User: The target is a bacterial Rrf2 family transcriptional regulator.

Target sequence: MFKLSTKGRYAVRAMYEIAKAYPNGVTLEEISASQNISRVYLAQILNRLRQSRLIKSSRGPGGGYVLRKHPDEVSLYEILEPLEGPGCIASCIDPGEGCEDVEECVAYPIWKKIGQYIECLLRQVKLGDLLRVETEKDKKKLVETITAGCC

Starting minibinder sequence: QSELEKKLDYLKEQFKKNKKLFKKYLLSDFEDDEYTDDLLILSNYFMYLFDIFEEYGKKNKKEIEKFLDKIAPYFGEEMRKEIFEFVKDFQ

A model of the two together, with the target as the first chain:
């Protein structure tokens, strides 16, 4: 029902690898090998992320794909929105896909609120947060911090 | 005509119209910032193809494999193999 597409999930994994190398680059081949993502599919995901200006390409030694800003400044929402679209939970709240009877729909405010909570959670998680997770204890602490920030 | 058939027909025409550009795509290094707009447009067609596979692939595997065989001449055998390996992951 509410699930990320393959391109969204793979985009987060690719951006994680790129963030690990910041401020240096990481090649498509290196990301593909580390995350076990096919090269041709990864190339298309990276092109979308480059179009959204989250990453850039550079040439030469230490080149490849590079974050345009510090990992602590890149949220999961910023990574996912270019791949999933602005309304990743229900079509009735999406621009151009909305229900014709939004004003009469008793459930619309509920879907909108759920969407706002999901967006809040995704905006709270930064790539830098993921880089600092080493243990299951770190994962639990991160989740608790994010949840507190959206309540 | 089904929605899947409409989408596949659209892609077939785009790959056919752009076959010289697809050949160029296979020979280029897409890790450079010097991508042309044409190569970026081709990347969007590949993404659309993968979206089709994700949405329809489980129930329409045979039809999608037949489509890949039809468009394979535009890519070369190595790219075809990589696309087929990706499609298998969606079952």
């Amino acid at each position: 029902m509410f699930k990320l597409s393959t391109k969204g999930r793979y985009a987060v994994r690719a951006m994680y690898e790129i963030a690990k190398a910041y401020p240096n680059g990481v090649t498509l081949e290196e990301i593909s090998a580390s995350q076990n993502i096919s090269r041709v599919y990864l190339a298309q995901i990276l092109n979308r992320l480059r179009q959204s200006r989250l990453i850039k390409s550079s040439r030469g030694p230490g080149g490849g794909y590079v974050l345009r800003k510090h990992p602590d400044e890149v949220s999961l929402y910023e990574i996912l929105e270019p791949l999933e679209g602005p309304g990743c939970i229900a079509s009735c709240i999406d621009p151009g896909e909305g229900c014709e009877d939004v004003e009469e729909c008793v459930a619309y405010p509920i879907w909108k609120k759920i969407g706002q909570y999901i967006e809040c959670l995704l905006r709270q998680v930064k790539l830098g947060d993921l880089l600092r997770v080493e243990t299951e204890k770190d994962k639990k602490k991160l989740v608790e911090t994010i949840t507190a920030g959206c309540c | 005509q089904s929605e899947l058939e409409k989408k596949l027909d659209y892609l077939k025409e785009q790959f056919k119209k752009n076959k010289k550009l697809f050949k160029k795509y296979l020979l280029s290094d897409f890790e450079d910032d010097e991508y042309t707009d044409d190569l970026l447009i081709l990347s969007n067609y590949f993404m659309y193809l993968f979206d089709i596979f994700e949405e329809y692939g489980k129930k329409n595997k045979k039809e999608i494999e037949k489509f890949l065989d039809k468009i394979a001449p535009y890519f070369g055998e190595e790219m075809r193999k990589e696309i087929f390996e990706f499609v298998k992951d969606f079952q």

Advisor: All structures and binding effects discussed here are predicted by computation rather than measured in a laboratory.

User: What does L40N do in the binder?

Advisor: L40, in binder helix 3, rests against target Q51. The substitution is predicted to improve binding greatly. N40 hydrogen-bonds to target N47 and R50, while binder D32 gains contacts with target K56 and S57. An amide probably suits this polar patch better than leucine, whose side chain cannot form hydrogen bonds. This candidate becomes the reference, the design on which new substitutions are made and judged.

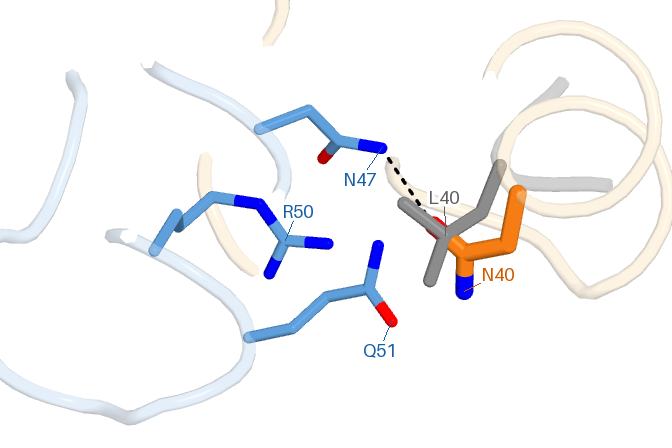
L40N with target N47, R50 and Q51, showing the old side chain in gray, the new one in orange and target residues in blue. Here and below, any dashes link polar atoms that lie close in one sampled model; the description keeps to bonds found in a majority of the models.

User: What about F86V?

Advisor: F86, in binder helix 4, lies against target Y41. Valine is predicted to improve binding and joins the reference. It still touches Y41, and nearby binder D89 gains hydrogen bonds to target Y10 and S38. Removing the bulky ring may let this part of the helix settle closer.

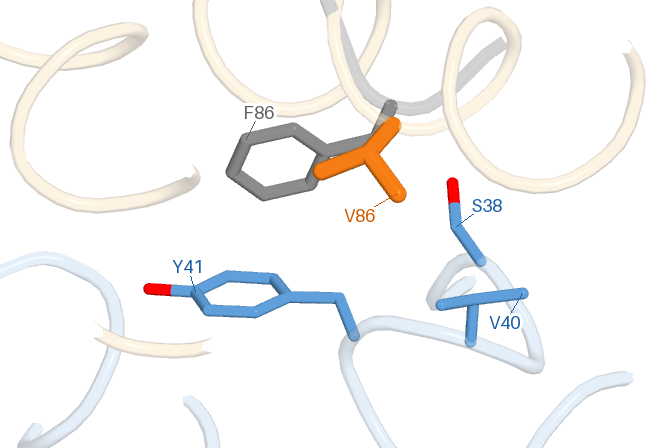
F86V with target S38, V40 and Y41.

User: How do L27I, D33Y and V86A fare together?

Advisor: L27, in binder helix 2, touches target R39 and V40. Binder loop residue D33 has no stable partner, and V86 meets target Y41. The combination is predicted to improve binding, so all three are carried forward. I27 keeps the same partners, Y33 leans on target R59 and makes a backbone hydrogen bond to R50, and A86 only grazes target S38 and V40. Binder F30 also settles against target A43 and Q44. The added packing may outweigh several lost hydrogen bonds, but no single substitution can be credited.

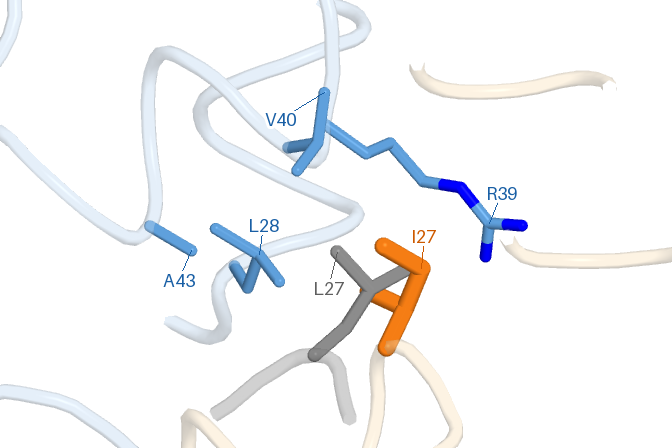
L27I with target L28, R39, V40 and A43.

User: What happens with E85K?

Advisor: E85, in binder helix 4, just brushes target S38. Lysine is predicted to impair binding, and the reference stands. K85 makes fuller contact with S38, but binder F50 loses target Q44, and binder D89 loses hydrogen bonds to target Y10 and S38. The charge reversal may shift the helix unfavorably near the target's positive R39.

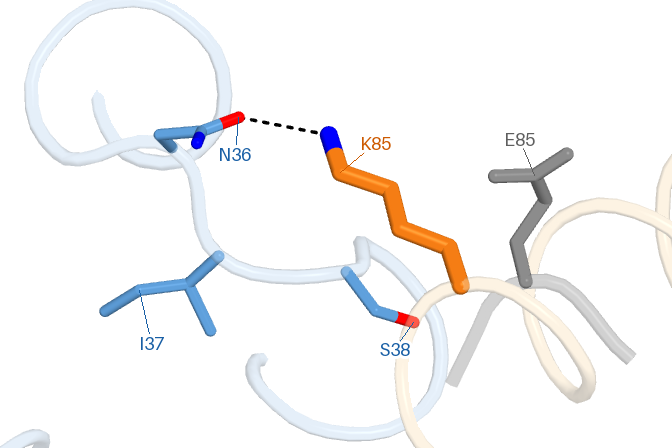
E85K with target N36, I37 and S38.

User: And Q14L?

Advisor: Q14, in binder helix 1, makes no lasting contact with the target. Leucine is predicted to impair binding severely and is dropped. No reliable bound arrangement emerges, so contacts cannot explain the result. An effect on the binder's own fold is one possibility.

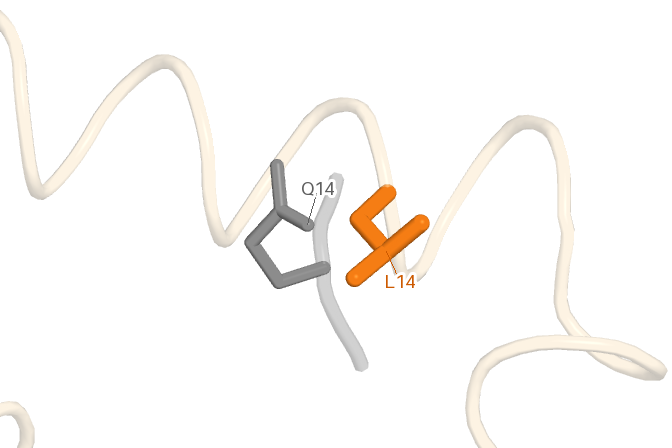
Q14L laid onto the earlier design's pose, with no target residue near enough to draw.

User: What is the prediction for M79E?

Advisor: M79, in binder helix 4, lightly touches target V40. This candidate is predicted to impair binding, so methionine stays. E79 finds no consistent target partner, and binder F46 also loses V40. A charged side chain probably fits poorly beside this nonpolar contact.

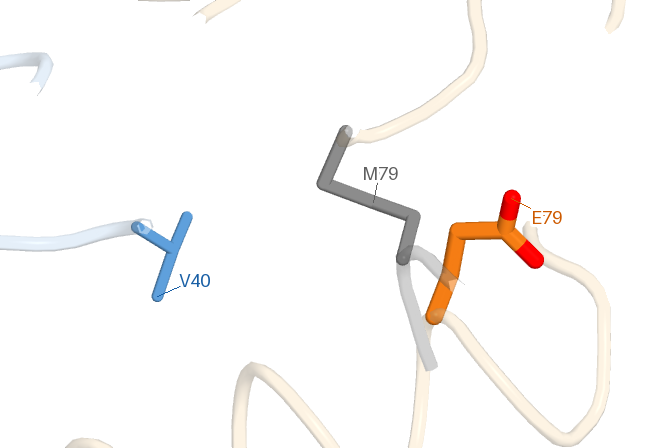
M79E with target V40.

User: Suppose F30Y, E31A and A86V are combined.

Advisor: In binder helix 2, F30 touches target A43 and Q44 and makes a backbone hydrogen bond to Y65, while E31 touches target L28. Binder A86 skims target S38 and V40. Together the substitutions are predicted to impair binding, and none is kept. Y30 adds a hydrogen bond to target Q44 and reaches N47 and R50, A31 meets target Y65, and V86 regains target Y41. However, binder D32 and Y33 lose polar links to target S57, R59 and R50. Displacement of that binder loop may be the cost, though the individual effects cannot be separated.

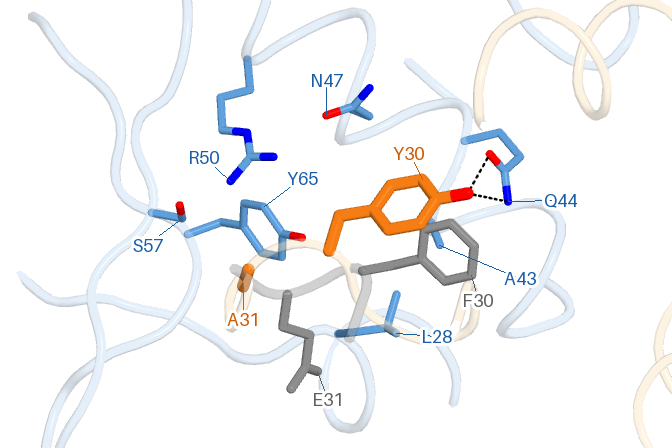
F30Y and E31A with target L28, A43, Q44, N47, R50, S57 and Y65.

User: What if F30Y comes with D69K and D89E?

Advisor: F30 again starts against target A43, Q44 and Y65. D69, in binder helix 3, has no regular target contact, while binder D89 engages target Y10, S38 and Y41. Predicted binding is about the same, and the reference is retained. Y30 hydrogen-bonds to target Q44, K69 remains unengaged, and E89 keeps only a hydrogen bond to the backbone of target S38. Gains and losses may cancel.

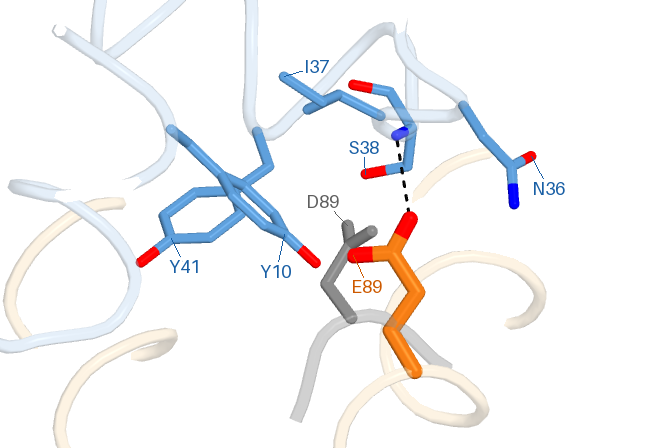
D89E with target Y10, N36, I37, S38 and Y41.

User: How does E54G fare?

Advisor: E54, in binder helix 3, touches target S5 and T6 and hydrogen-bonds to both the side chain and backbone of T6. Glycine is predicted to impair binding sharply, so E54 remains. The candidate has no dependable placement on the target. Glycine removes the carboxylate and tends to destabilize helices, and either effect could contribute.

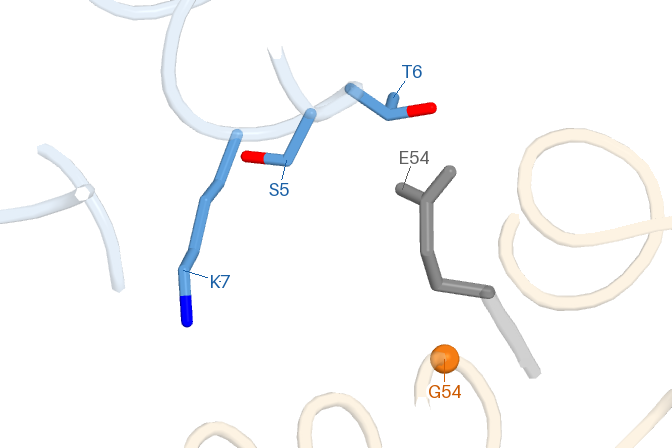
E54G with target S5, T6 and K7.

User: What about N44M, F50E and E82D?

Advisor: In binder helix 3, N44 hydrogen-bonds to target R48, and F50 nestles against target V40, Y41 and Q44. In helix 4, E82 touches target V40 and forms a salt bridge with R39. The set is predicted to impair binding greatly and is discarded. There is no trustworthy bound model to inspect. Putting a charge in place of the F50 ring is a plausible cause, but the other substitutions could also disrupt polar contacts.

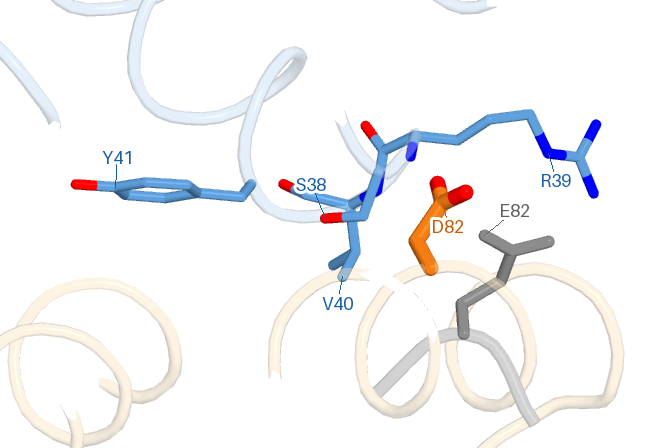
E82D laid onto the earlier design's pose, with target S38, R39, V40 and Y41.

User: What does M47I do?

Advisor: M47, in binder helix 3, lies along target Q44 and R48. Isoleucine is predicted to impair binding and is not adopted. It touches the same residues, although binder N44 loses its hydrogen bond to target R48. A branched side chain may fit here less easily than flexible methionine.

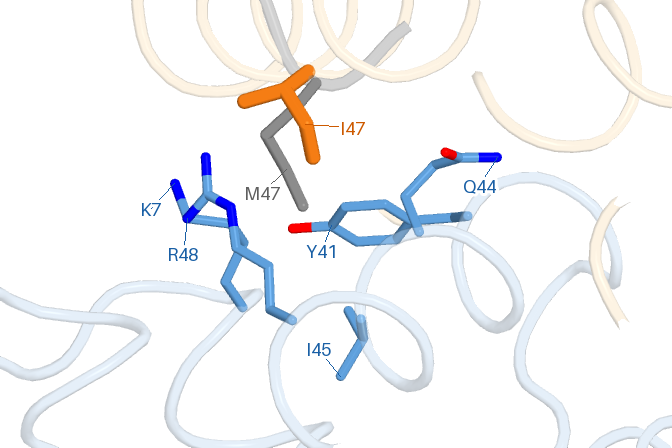
M47I with target K7, Y41, Q44, I45 and R48.

User: And E54I?

Advisor: Binder E54 contacts target S5 and hydrogen-bonds to T6. The substitution is predicted to impair binding strongly, leaving the reference in place. I54 touches target T6 and Y41 without those hydrogen bonds, and binder D89 loses contacts with target Y10. Nonpolar contact apparently cannot replace what the carboxylate provides.

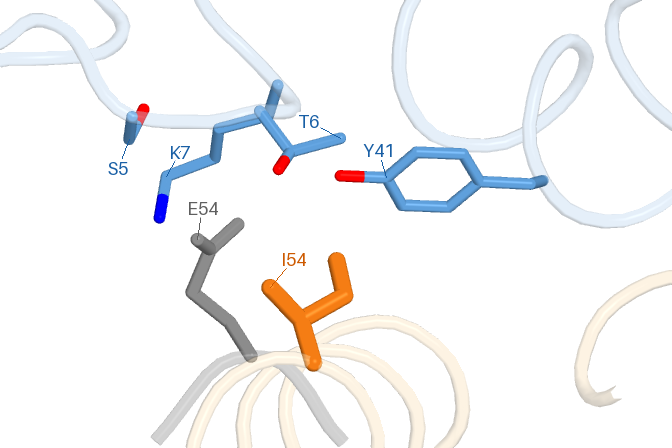
E54I with target S5, T6, K7 and Y41.

User: What follows from E78Q?

Advisor: E78, in binder helix 4, forms a salt bridge with target R39. Binding is predicted to be essentially unchanged, and the reference keeps E78. Q78 hardly reaches R39, so this bridge seems dispensable, perhaps because binder E82 also pairs with R39 or because binder D29 gains a bridge to target R59. Binder N44 loses its bond to target R48 here too, suggesting that this loss alone does not explain M47I.

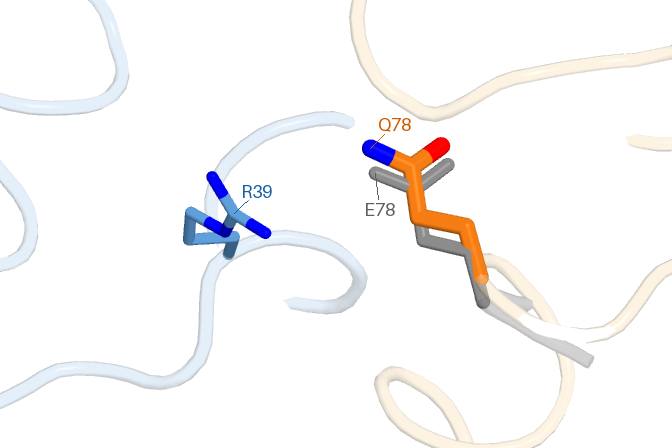
E78Q with target R39.

User: How about S43Y?

Advisor: S43, in binder helix 3, hydrogen-bonds to target Q44, N47 and R48. Tyrosine is predicted to impair binding, so serine stays. The ring rests on target Q44 and N47 without those bonds, and binder N44 and M47 both lose target R48. A large side chain probably crowds a polar network that serine fits into.

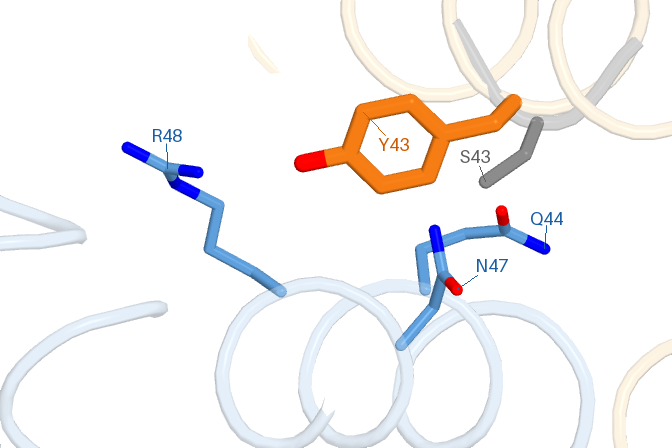
S43Y with target Q44, N47 and R48.

User: What do I27R, Y35D and M47Q do together?

Advisor: Binder I27 touches target R39 and V40, binder loop residue Y35 touches target N47, and binder M47 meets target Q44 and R48. This combination is predicted to impair binding severely and is set aside. R27 has no stable target contact, D35 forms a salt bridge with target R50, and Q47 hydrogen-bonds to target R48. Binder D32 loses target S57 and R59. Lost packing and an arginine near the target's positive R39 may outweigh the new polar bonds, though no substitution is tested alone.

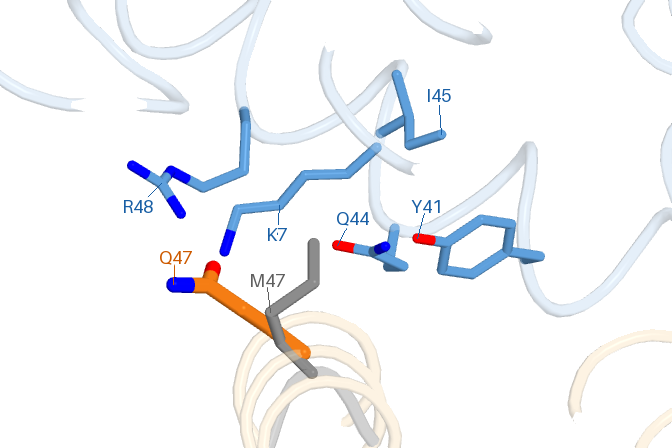
M47Q with target K7, Y41, Q44, I45 and R48.

User: What is expected for D32T?

Advisor: Binder loop residue D32 makes a backbone hydrogen bond to target S57 and a salt bridge with R59. Predicted binding holds about level, and the reference is unchanged. T32 loses the bridge but keeps the backbone bond, suggesting that the charge here is not essential.

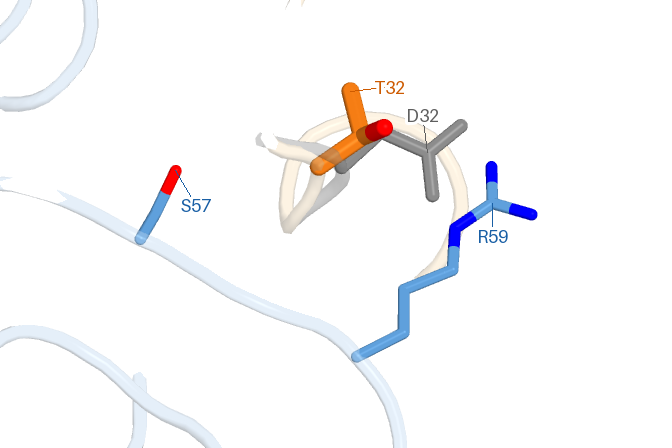
D32T with target S57 and R59.

User: And E54R?

Advisor: Binder E54 sits against target S5 and T6, hydrogen-bonded to the latter. Arginine is predicted to impair binding greatly and is not kept. R54 touches only target S5. Together with the glycine and isoleucine results, this suggests a need for a hydrogen-bond acceptor. Target T6 begins a helix, where exposed backbone NH groups generally welcome a negative side chain.

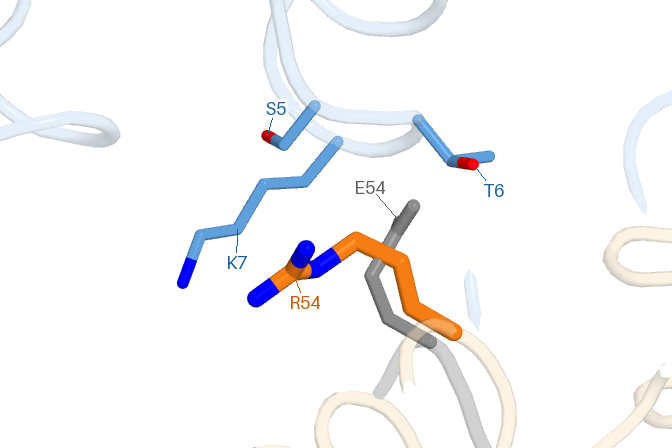
E54R with target S5, T6 and K7.

User: Which design comes out best overall?

Advisor: The reference carrying L27I, D33Y, L40N and F86A does. Together these substitutions are predicted to improve binding greatly over the start, and the interface is modelled with confidence.

Final sequence: QSELEKKLDYLKEQFKKNKKLFKKYLISDFEDYEYTDDLNILSNYFMYLFDIFEEYGKKNKKEIEKFLDKIAPYFGEEMRKEIFEAVKDFQ

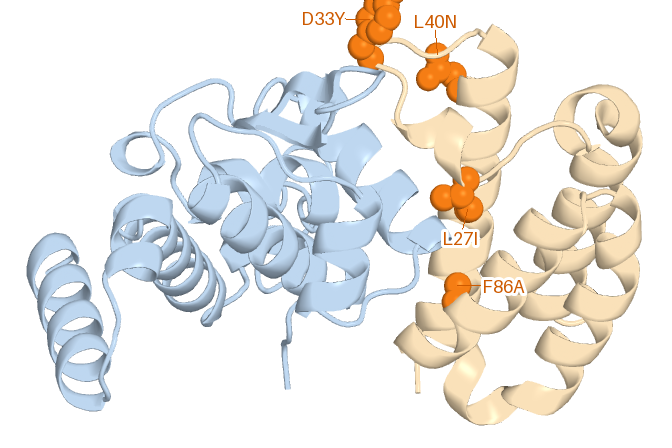
The whole final complex, with the target pale blue, the binder pale orange and side chains that differ from the start as orange spheres.

User: What does this target want from a binder?

Advisor: The predictions most clearly favor glutamate at binder position 54, hydrogen-bonded to target T6. On the same helix, they favor small, polar S43 and flexible M47 against the target surface around Q44 and R48. Asparagine is preferred to leucine at binder position 40, although its hydrogen bonds do not persist in the final model.

Binder I27, F30, F46 and F50 supply nonpolar packing across target V40, Y41, A43 and Q44, and a small residue is favored at binder position 86. Around them, binder D51 pairs with target K7, E82 with target R39, and Y33 lies against target R59. Support for these packing residues and outer partners comes from modelled contacts or combined substitutions, so their individual importance is less certain. Binder positions 32 and 78 each tolerate a neutral polar replacement.

The predictions argue against replacing binder E54, adding bulk at 43, branching at 47, or placing glutamate at 79, lysine at 85 or leucine at 14. Charges at binder positions 27 and 50 are also suspect. New contacts appear in many candidates with weaker predicted binding, so each needs weighing against the contacts it displaces.